# A nanobody against polyhydroxyalkanoic acid synthase

A tryptophan sits on a strand of this target, near several acidic residues and beside a helix. The protein is a polyhydroxyalkanoic acid synthase from Planctomycetota, possibly just one domain of it. Every structure and binding outcome described here is computed, not measured.

Target sequence: MPAFKTEVPHSLGKDAATQRLKDFLDRIAEHYKDQISHLEGDWDENVLTFSLTTYGFTITGKLTVEEDAARVEGQLPLAAVAFRGRIEQSIADELRQELERPA

Starting nanobody: QVQLVESGGGLVRPGGSLRLSCAASGSIPNPSEMGWYRQAPGKQRELVARISRSGSKNYADSVKGRFTISRDNAKNAVYLQMNSLKPEDTAVYYCNARNKGKSFSYYWGQGTQVTVSS

Computed backbone of the complex, before any changes:
Amino acid sequence: MPAFKTEVPHSLGKDAATQRLKDFLDRIAEHYKDQISHLEGDWDENVLTFSLTTYGFTITGKLTVEEDAARVEGQLPLAAVAFRGRIEQSIADELRQELERPA
Amino acid sequence: QVQLVESGGGLVRPGGSLRLSCAASGSIPNPSEMGWYRQAPGKQRELVARISRSGSKNYADSVKGRFTISRDNAKNAVYLQMNSLKPEDTAVYYCNARNKGKSFSYYWGQGTQVTVSS
């Protein structure tokens, strides 16, 4: 199974970073509304498990918020592997924007 | 799996009216927001109207006074009454529903065509 992963460092600590990222999926849904048909997510403490459908492909993954980084890993269907870099970059950009936002 | 199903689209002459309906075909938690977006050929999908669980409504400027959104929370249904239709209202209209928080969800319907033409 093709995998994707990305990591964004932060200095907020786990709890503060998790709180900042509570609305992360809502921002993804709004920013990419023309491209995403379905998005679900469920937070368990500092871990968000998610599923999204874009361009007919379903992508699943997990965001884990650690003390010094937010890490995303997941699986792509083989047909979507050409988009891996764009998926990783988009996720990283959205995470960075939120984690680097002034308090 | 939840699907949103739109109905009520069609062909209408300028000045006419249509009423769009959208209902979930599965179990969906009382969505925090429901709404309608539209997309004309070659254009980006744009907000038309949205309504919160409590009934707060927002409209695009181009439809204020002509369109009315309403919601039936018991049925998880949302409606769009479109009056005084103009050719520039021609588009595919999409229903949207979302929940925020611990269990996030975000759904689009497949769309219903509205065509306003002489």

Numbering is sequential along each chain, not by an antibody scheme. Substitutions are always in the binder, and the residues they contact belong to the target.

The binder's CDR3 loop initially pairs backbone to backbone with the target strand running from Ser37 to Trp43. It also reaches across to the helix bearing Leu25, Asp26 and Ala29. This design is the first lead.

## Where CDR3 meets strand and helix

We begin with asparagine in place of Phe104, which packs against Leu25, Asp26 and Leu39, and serine in place of Tyr106, which rests on Ala29. This variant is predicted to bind less tightly than the current lead. No reliable pose emerges, perhaps because small polar groups cannot cover the hydrophobic surface between helix and strand.

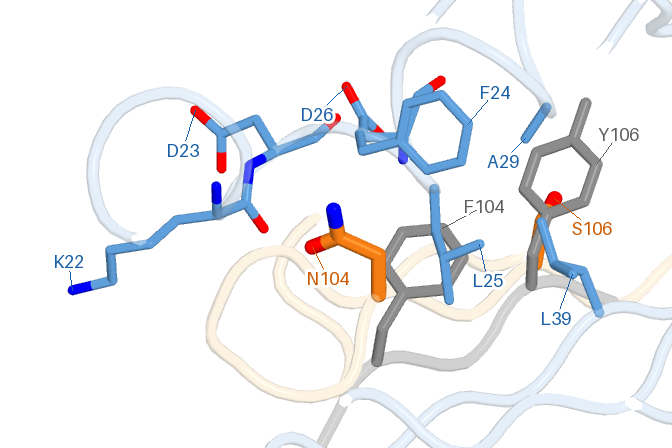
Asn104 and Ser106 laid onto the earlier pose near target Leu25, Ala29 and Leu39, with old side chains gray, new ones orange and target residues blue. Only one of the repeated predictions is pictured each time, with dashes for its possible hydrogen bonds; the text follows the consensus of the predictions, so the two can differ.

Next come valine in place of Ser105, which grazes Leu39 and Glu40, and tryptophan in place of Tyr106, by Ala29. Modelling suggests better binding, and this becomes the lead. Trp106 keeps the backbone hydrogen bond to Leu39 and spans Ala29 and Glu30. Its larger ring may help, as may valine's preference for strands, although Val105 only brushes Leu39.

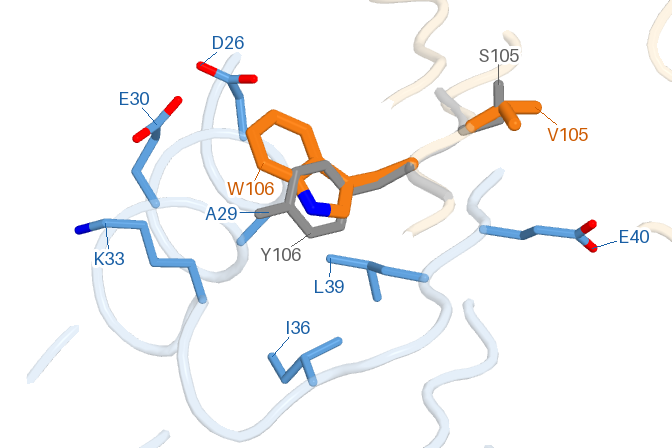
Trp106 and Val105 with target Ala29, Glu30, Leu39 and Glu40.

Now take tyrosine in place of Arg98, which forms salt bridges with Asp26 and Glu30, and asparagine in place of Tyr107, which lies against His38 and Glu40. The prediction places this design below the current lead. Its pose is uncertain, and removing a positive charge beside the acidic helix is a plausible cause.

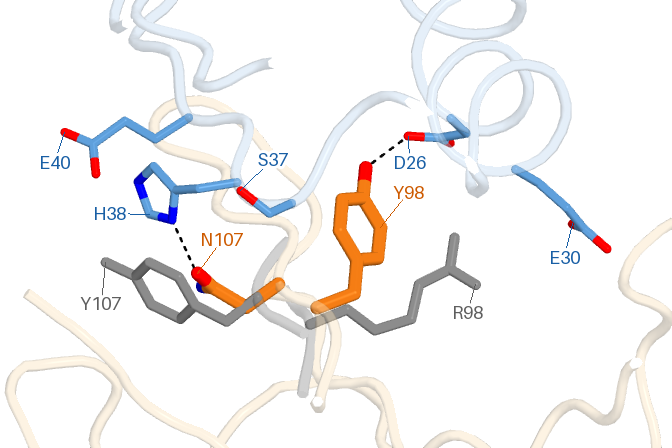
Asn107 and Tyr98 with target Asp26, Glu30, His38 and Glu40.

The next design has arginine in place of Ser103, which hydrogen-bonds to Asp42, and glycine in place of Tyr107, by His38 and Glu40. With these substitutions, binding is expected to be far better, and both are carried forward. Arg103 forms a salt bridge with Glu40, while Gly107 hardly meets the target. Binder Val105 now packs on Glu40, and Trp106 trades Glu30 for Lys33 and Ile36. Removing the tyrosine may let the loop settle differently, but its effect cannot be separated from the added charge.

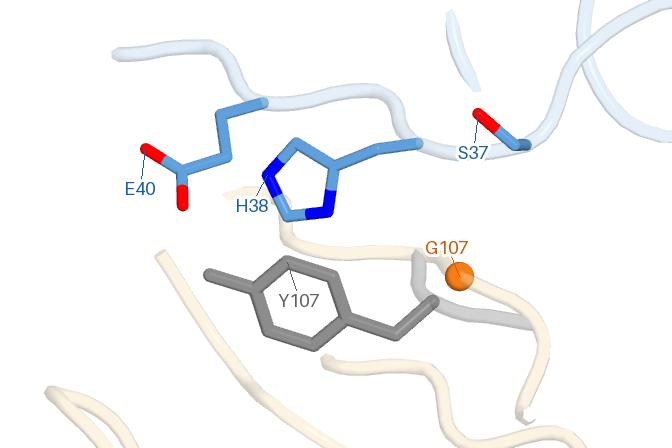
Gly107 with target Ser37, His38 and Glu40.

Consider serine in place of Arg98, the partner of Asp26 and Glu30, with valine in place of Phe104, over Leu25 and Leu39. This variant is predicted to bind much less tightly than the current lead. No dependable pose is found, possibly because charge pairing and hydrophobic cover shrink together.

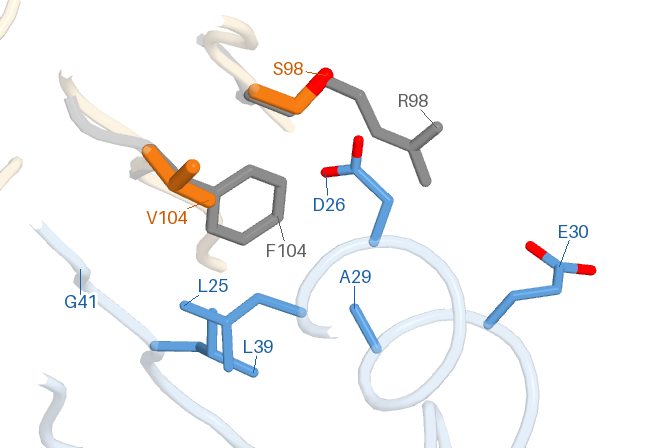
Val104 and Ser98 with target Leu25, Asp26, Glu30 and Leu39.

## Along the target's strand

Here we have arginine in place of Gly101, which skims Trp43, and isoleucine in place of Gly107, which skims Ser37 and His38. Modelling suggests far poorer binding. Arg101 finds no stable partner. Ile107 packs on His38, but binder Val105 loses Glu40 and Trp106 loses Lys33 and Ile36, so added bulk may be displacing the loop.

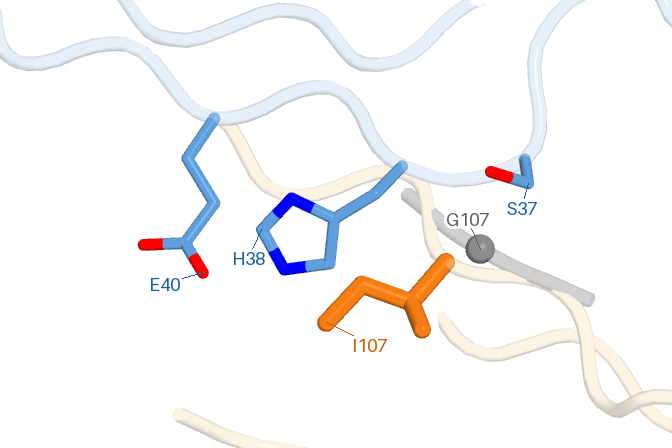
Ile107 with target Ser37, His38 and Glu40.

A conservative exchange puts arginine in place of Lys102, whose backbone bonds to Trp43, and lysine in place of Arg103, the partner of Glu40. The prediction places it about level with the current lead, which stays. Arg102 keeps the backbone bond, and Lys103 lies against Asp42 instead. Preserving positive charge may matter more than the exact pairing.

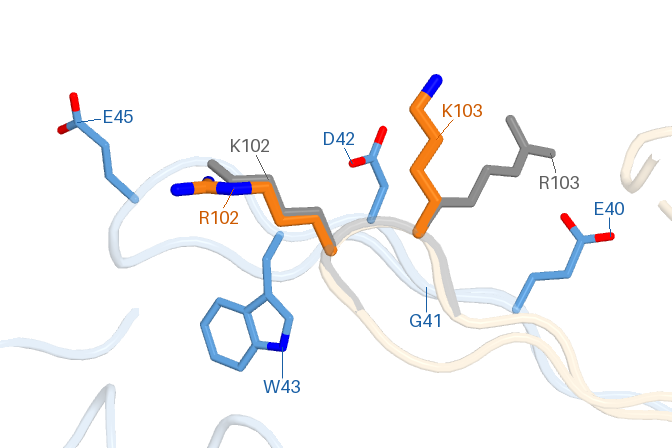
Arg102 and Lys103 with target Glu40, Asp42 and Trp43.

Lysine in place of Arg103 returns, now with glycine in place of Val105; both old residues contact Glu40. Binding is expected to be far poorer, and the pose is unresolved. Since Lys103 is tolerated in the previous design, suspicion falls on glycine, which could loosen the paired strand.

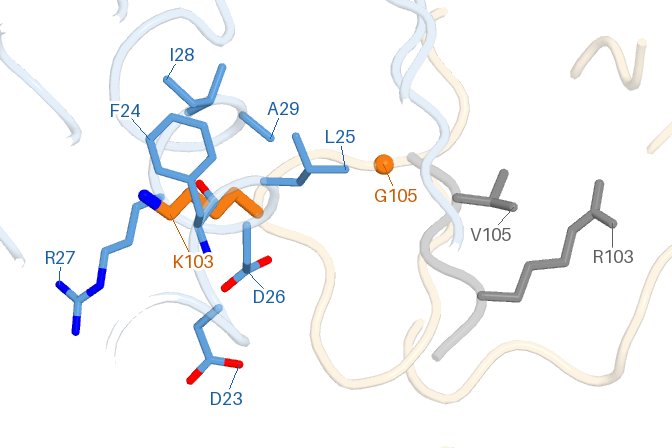
Lys103 and Gly105 laid onto the earlier pose, with target Leu25, Asp26 and Ala29 among the residues drawn.

## CDR1, CDR2 and the turn of CDR3

The next substitutions are valine in place of Pro29 in CDR1 and glutamate in place of Asn58 in CDR2, neither of which has a steady target contact. This variant is predicted to bind more tightly, and it becomes the lead. The new residues make no steady contact either, so the contacts leave the gain unexplained.

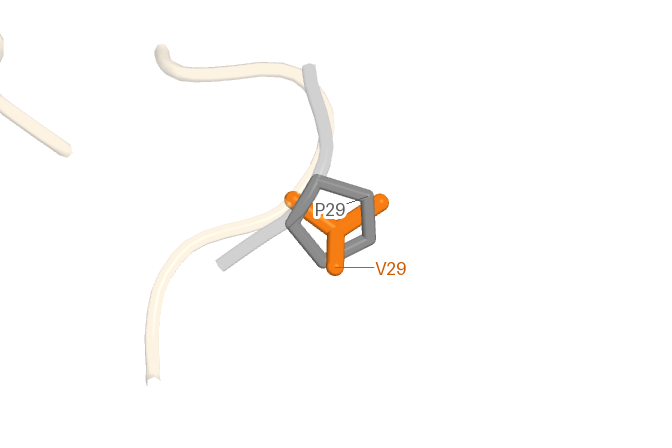
Binder Val29, with no target residue near enough to draw.

Back in CDR3, try arginine in place of Gly101, near Trp43, and proline in place of Gly107, near Ser37 and His38. Modelling suggests much poorer binding, with no trustworthy pose. Proline lacks a backbone NH and suits strand pairing badly, though Arg101 could also strain the turn.

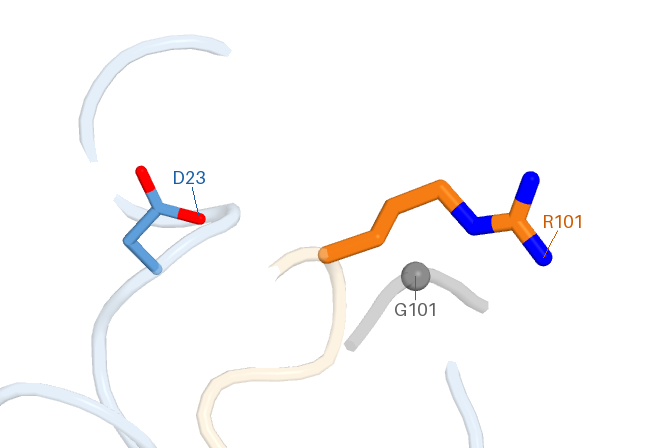
Arg101 laid onto the earlier pose near target Asp23.

Now comes aspartate in place of Ser32, which has no steady contact, with serine in place of Lys102, backbone-bonded to Trp43. The prediction places this below the current lead. Ser102 retains that bond and Asp32 finds no partner, while binder Arg103 loses its salt bridge to Glu40. Both substitutions make the binder more negative, which probably suits this acidic site poorly.

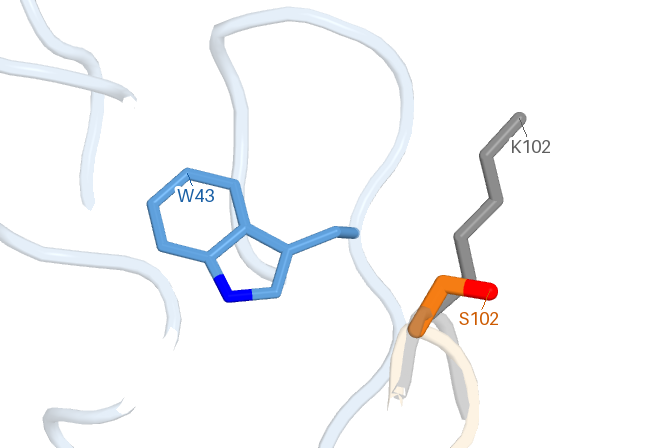
Ser102 beside target Trp43.

## The helix face and its surroundings

Take phenylalanine in place of Gly101, by Trp43, and leucine in place of Phe104, against Leu25, Asp26 and Leu39. Binding is expected to be far poorer. The model gives no convincing pose; the turn may need glycine's flexibility, or leucine may fit less well than a flat ring.

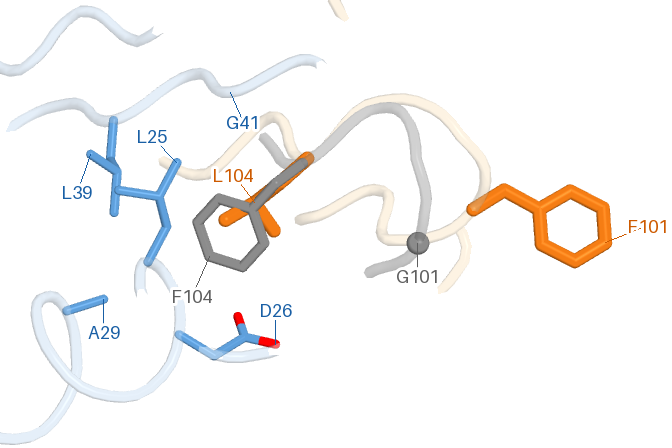
Leu104 and Phe101 with target Leu25, Asp26 and Leu39.

Another design has serine in place of Arg98, now paired with Asp26, and alanine in place of Val105, on Glu40. It is predicted to bind much less tightly than the current lead. Ala105 still touches Glu40, but Ser98 has no steady contact, and binder Lys100 and Arg103 lose their salt bridges. New bridges, from binder Arg50 to Glu30 and Lys102 to Asp42, suggest a shifted fit that fails to compensate.

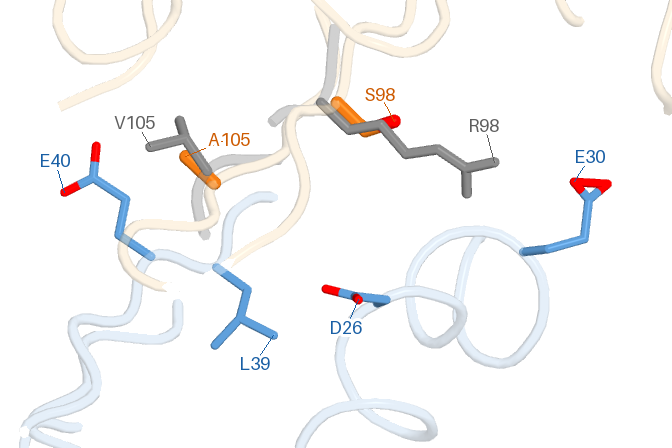
Ala105 and Ser98 with target Asp26, Glu30 and Glu40.

Next is methionine in place of Phe104, over Leu25, Asp26 and Leu39, with serine in place of Gly107, beside Ser37 and His38. Modelling suggests far poorer binding. Met104 keeps the same partners and Ser107 adds hydrogen bonds to Ser37 and His38, yet binder Trp106 loses its packing on His38. The contacts explain little of so large a drop, though even serine may crowd this spot.

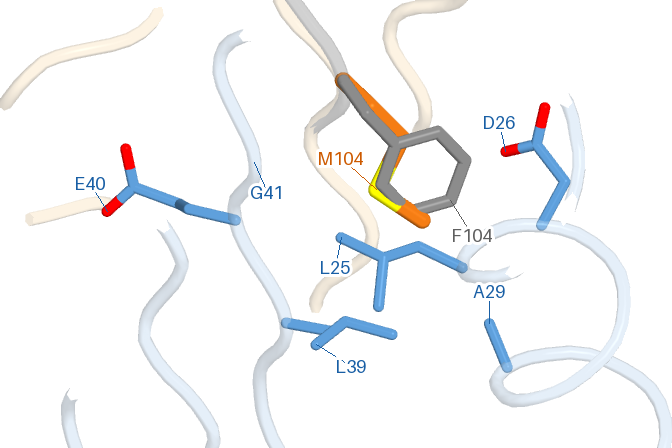
Met104 with target Leu25, Asp26, Leu39 and Gly41.

We then have aspartate in place of Ser27, which hydrogen-bonds to Glu40 in the current lead, and valine in place of Phe104, between helix and strand. The prediction places this below the current lead. Asp27 loses the bond, perhaps through charge repulsion. Val104 packs on Leu25 and Gly41 but appears too short to reach Asp26 and Leu39.

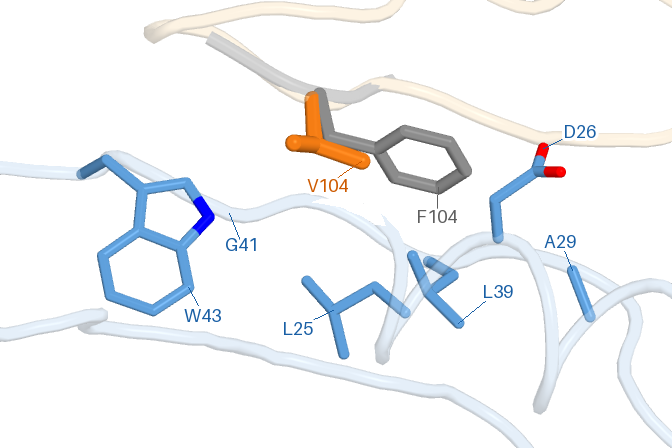
Val104 with target Leu25, Asp26, Leu39 and Gly41.

Consider glycine in place of Ser27, bonded to Glu40, and arginine in place of Lys102, bonded to Trp43. Binding is expected to be comparable, and the lead stays. Gly27 gives up its contact, while Arg102 adds a salt bridge to Asp42 and packs on Trp43. These changes may cancel, or both may matter little.

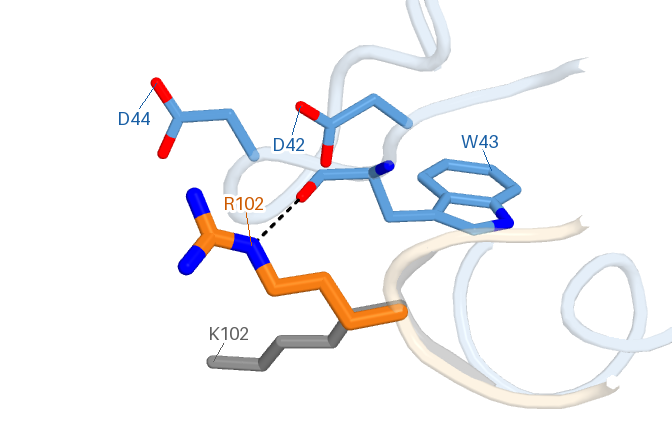
Arg102 with target Asp42, Trp43 and Asp44.

## What the target asks of a binder

The best design carries Val29, Glu58, Arg103, Val105, Trp106 and Gly107. It is predicted to bind far better than the start, with a confidently modelled interface.

Final sequence: QVQLVESGGGLVRPGGSLRLSCAASGSIVNPSEMGWYRQAPGKQRELVARISRSGSKEYADSVKGRFTISRDNAKNAVYLQMNSLKPEDTAVYYCNARNKGKRFVWGWGQGTQVTVSS

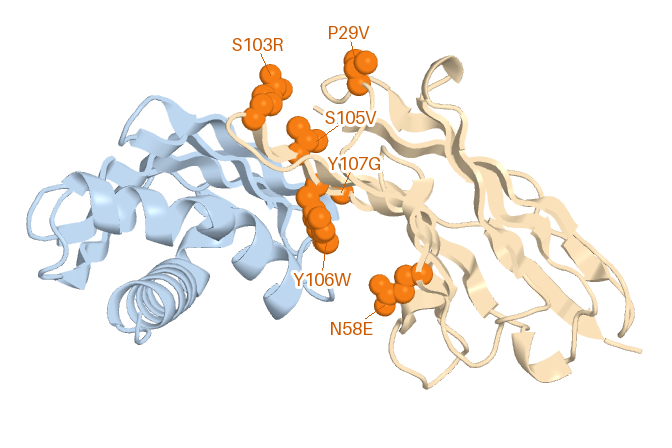
The final complex, with the target pale blue, the binder pale orange and side chains that differ from the start as orange spheres.

Because the substitutions come in pairs, single-position preferences are inferences. The predictions favor a binder strand whose residues 102, 104, 106 and 108 pair through their backbones with target Trp43, Gly41, Leu39 and Ser37. They favor aromatic cover beside it: Phe104 over Leu25 and Leu39, and Trp106 against Ala29, Lys33, Ile36 and His38, with strand-forming Val105 between them.

Around this core they favor positive charge, with binder Arg98 and Lys100 facing Asp26, and lysine or arginine at 102 and 103 near Glu40 and Asp42. Glycine is preferred at 101 and 107. The changes to avoid, on these predictions, are losing Arg98, replacing the ring at 104, shrinking Val105, giving either glycine a side chain, and adding aspartate to CDR1.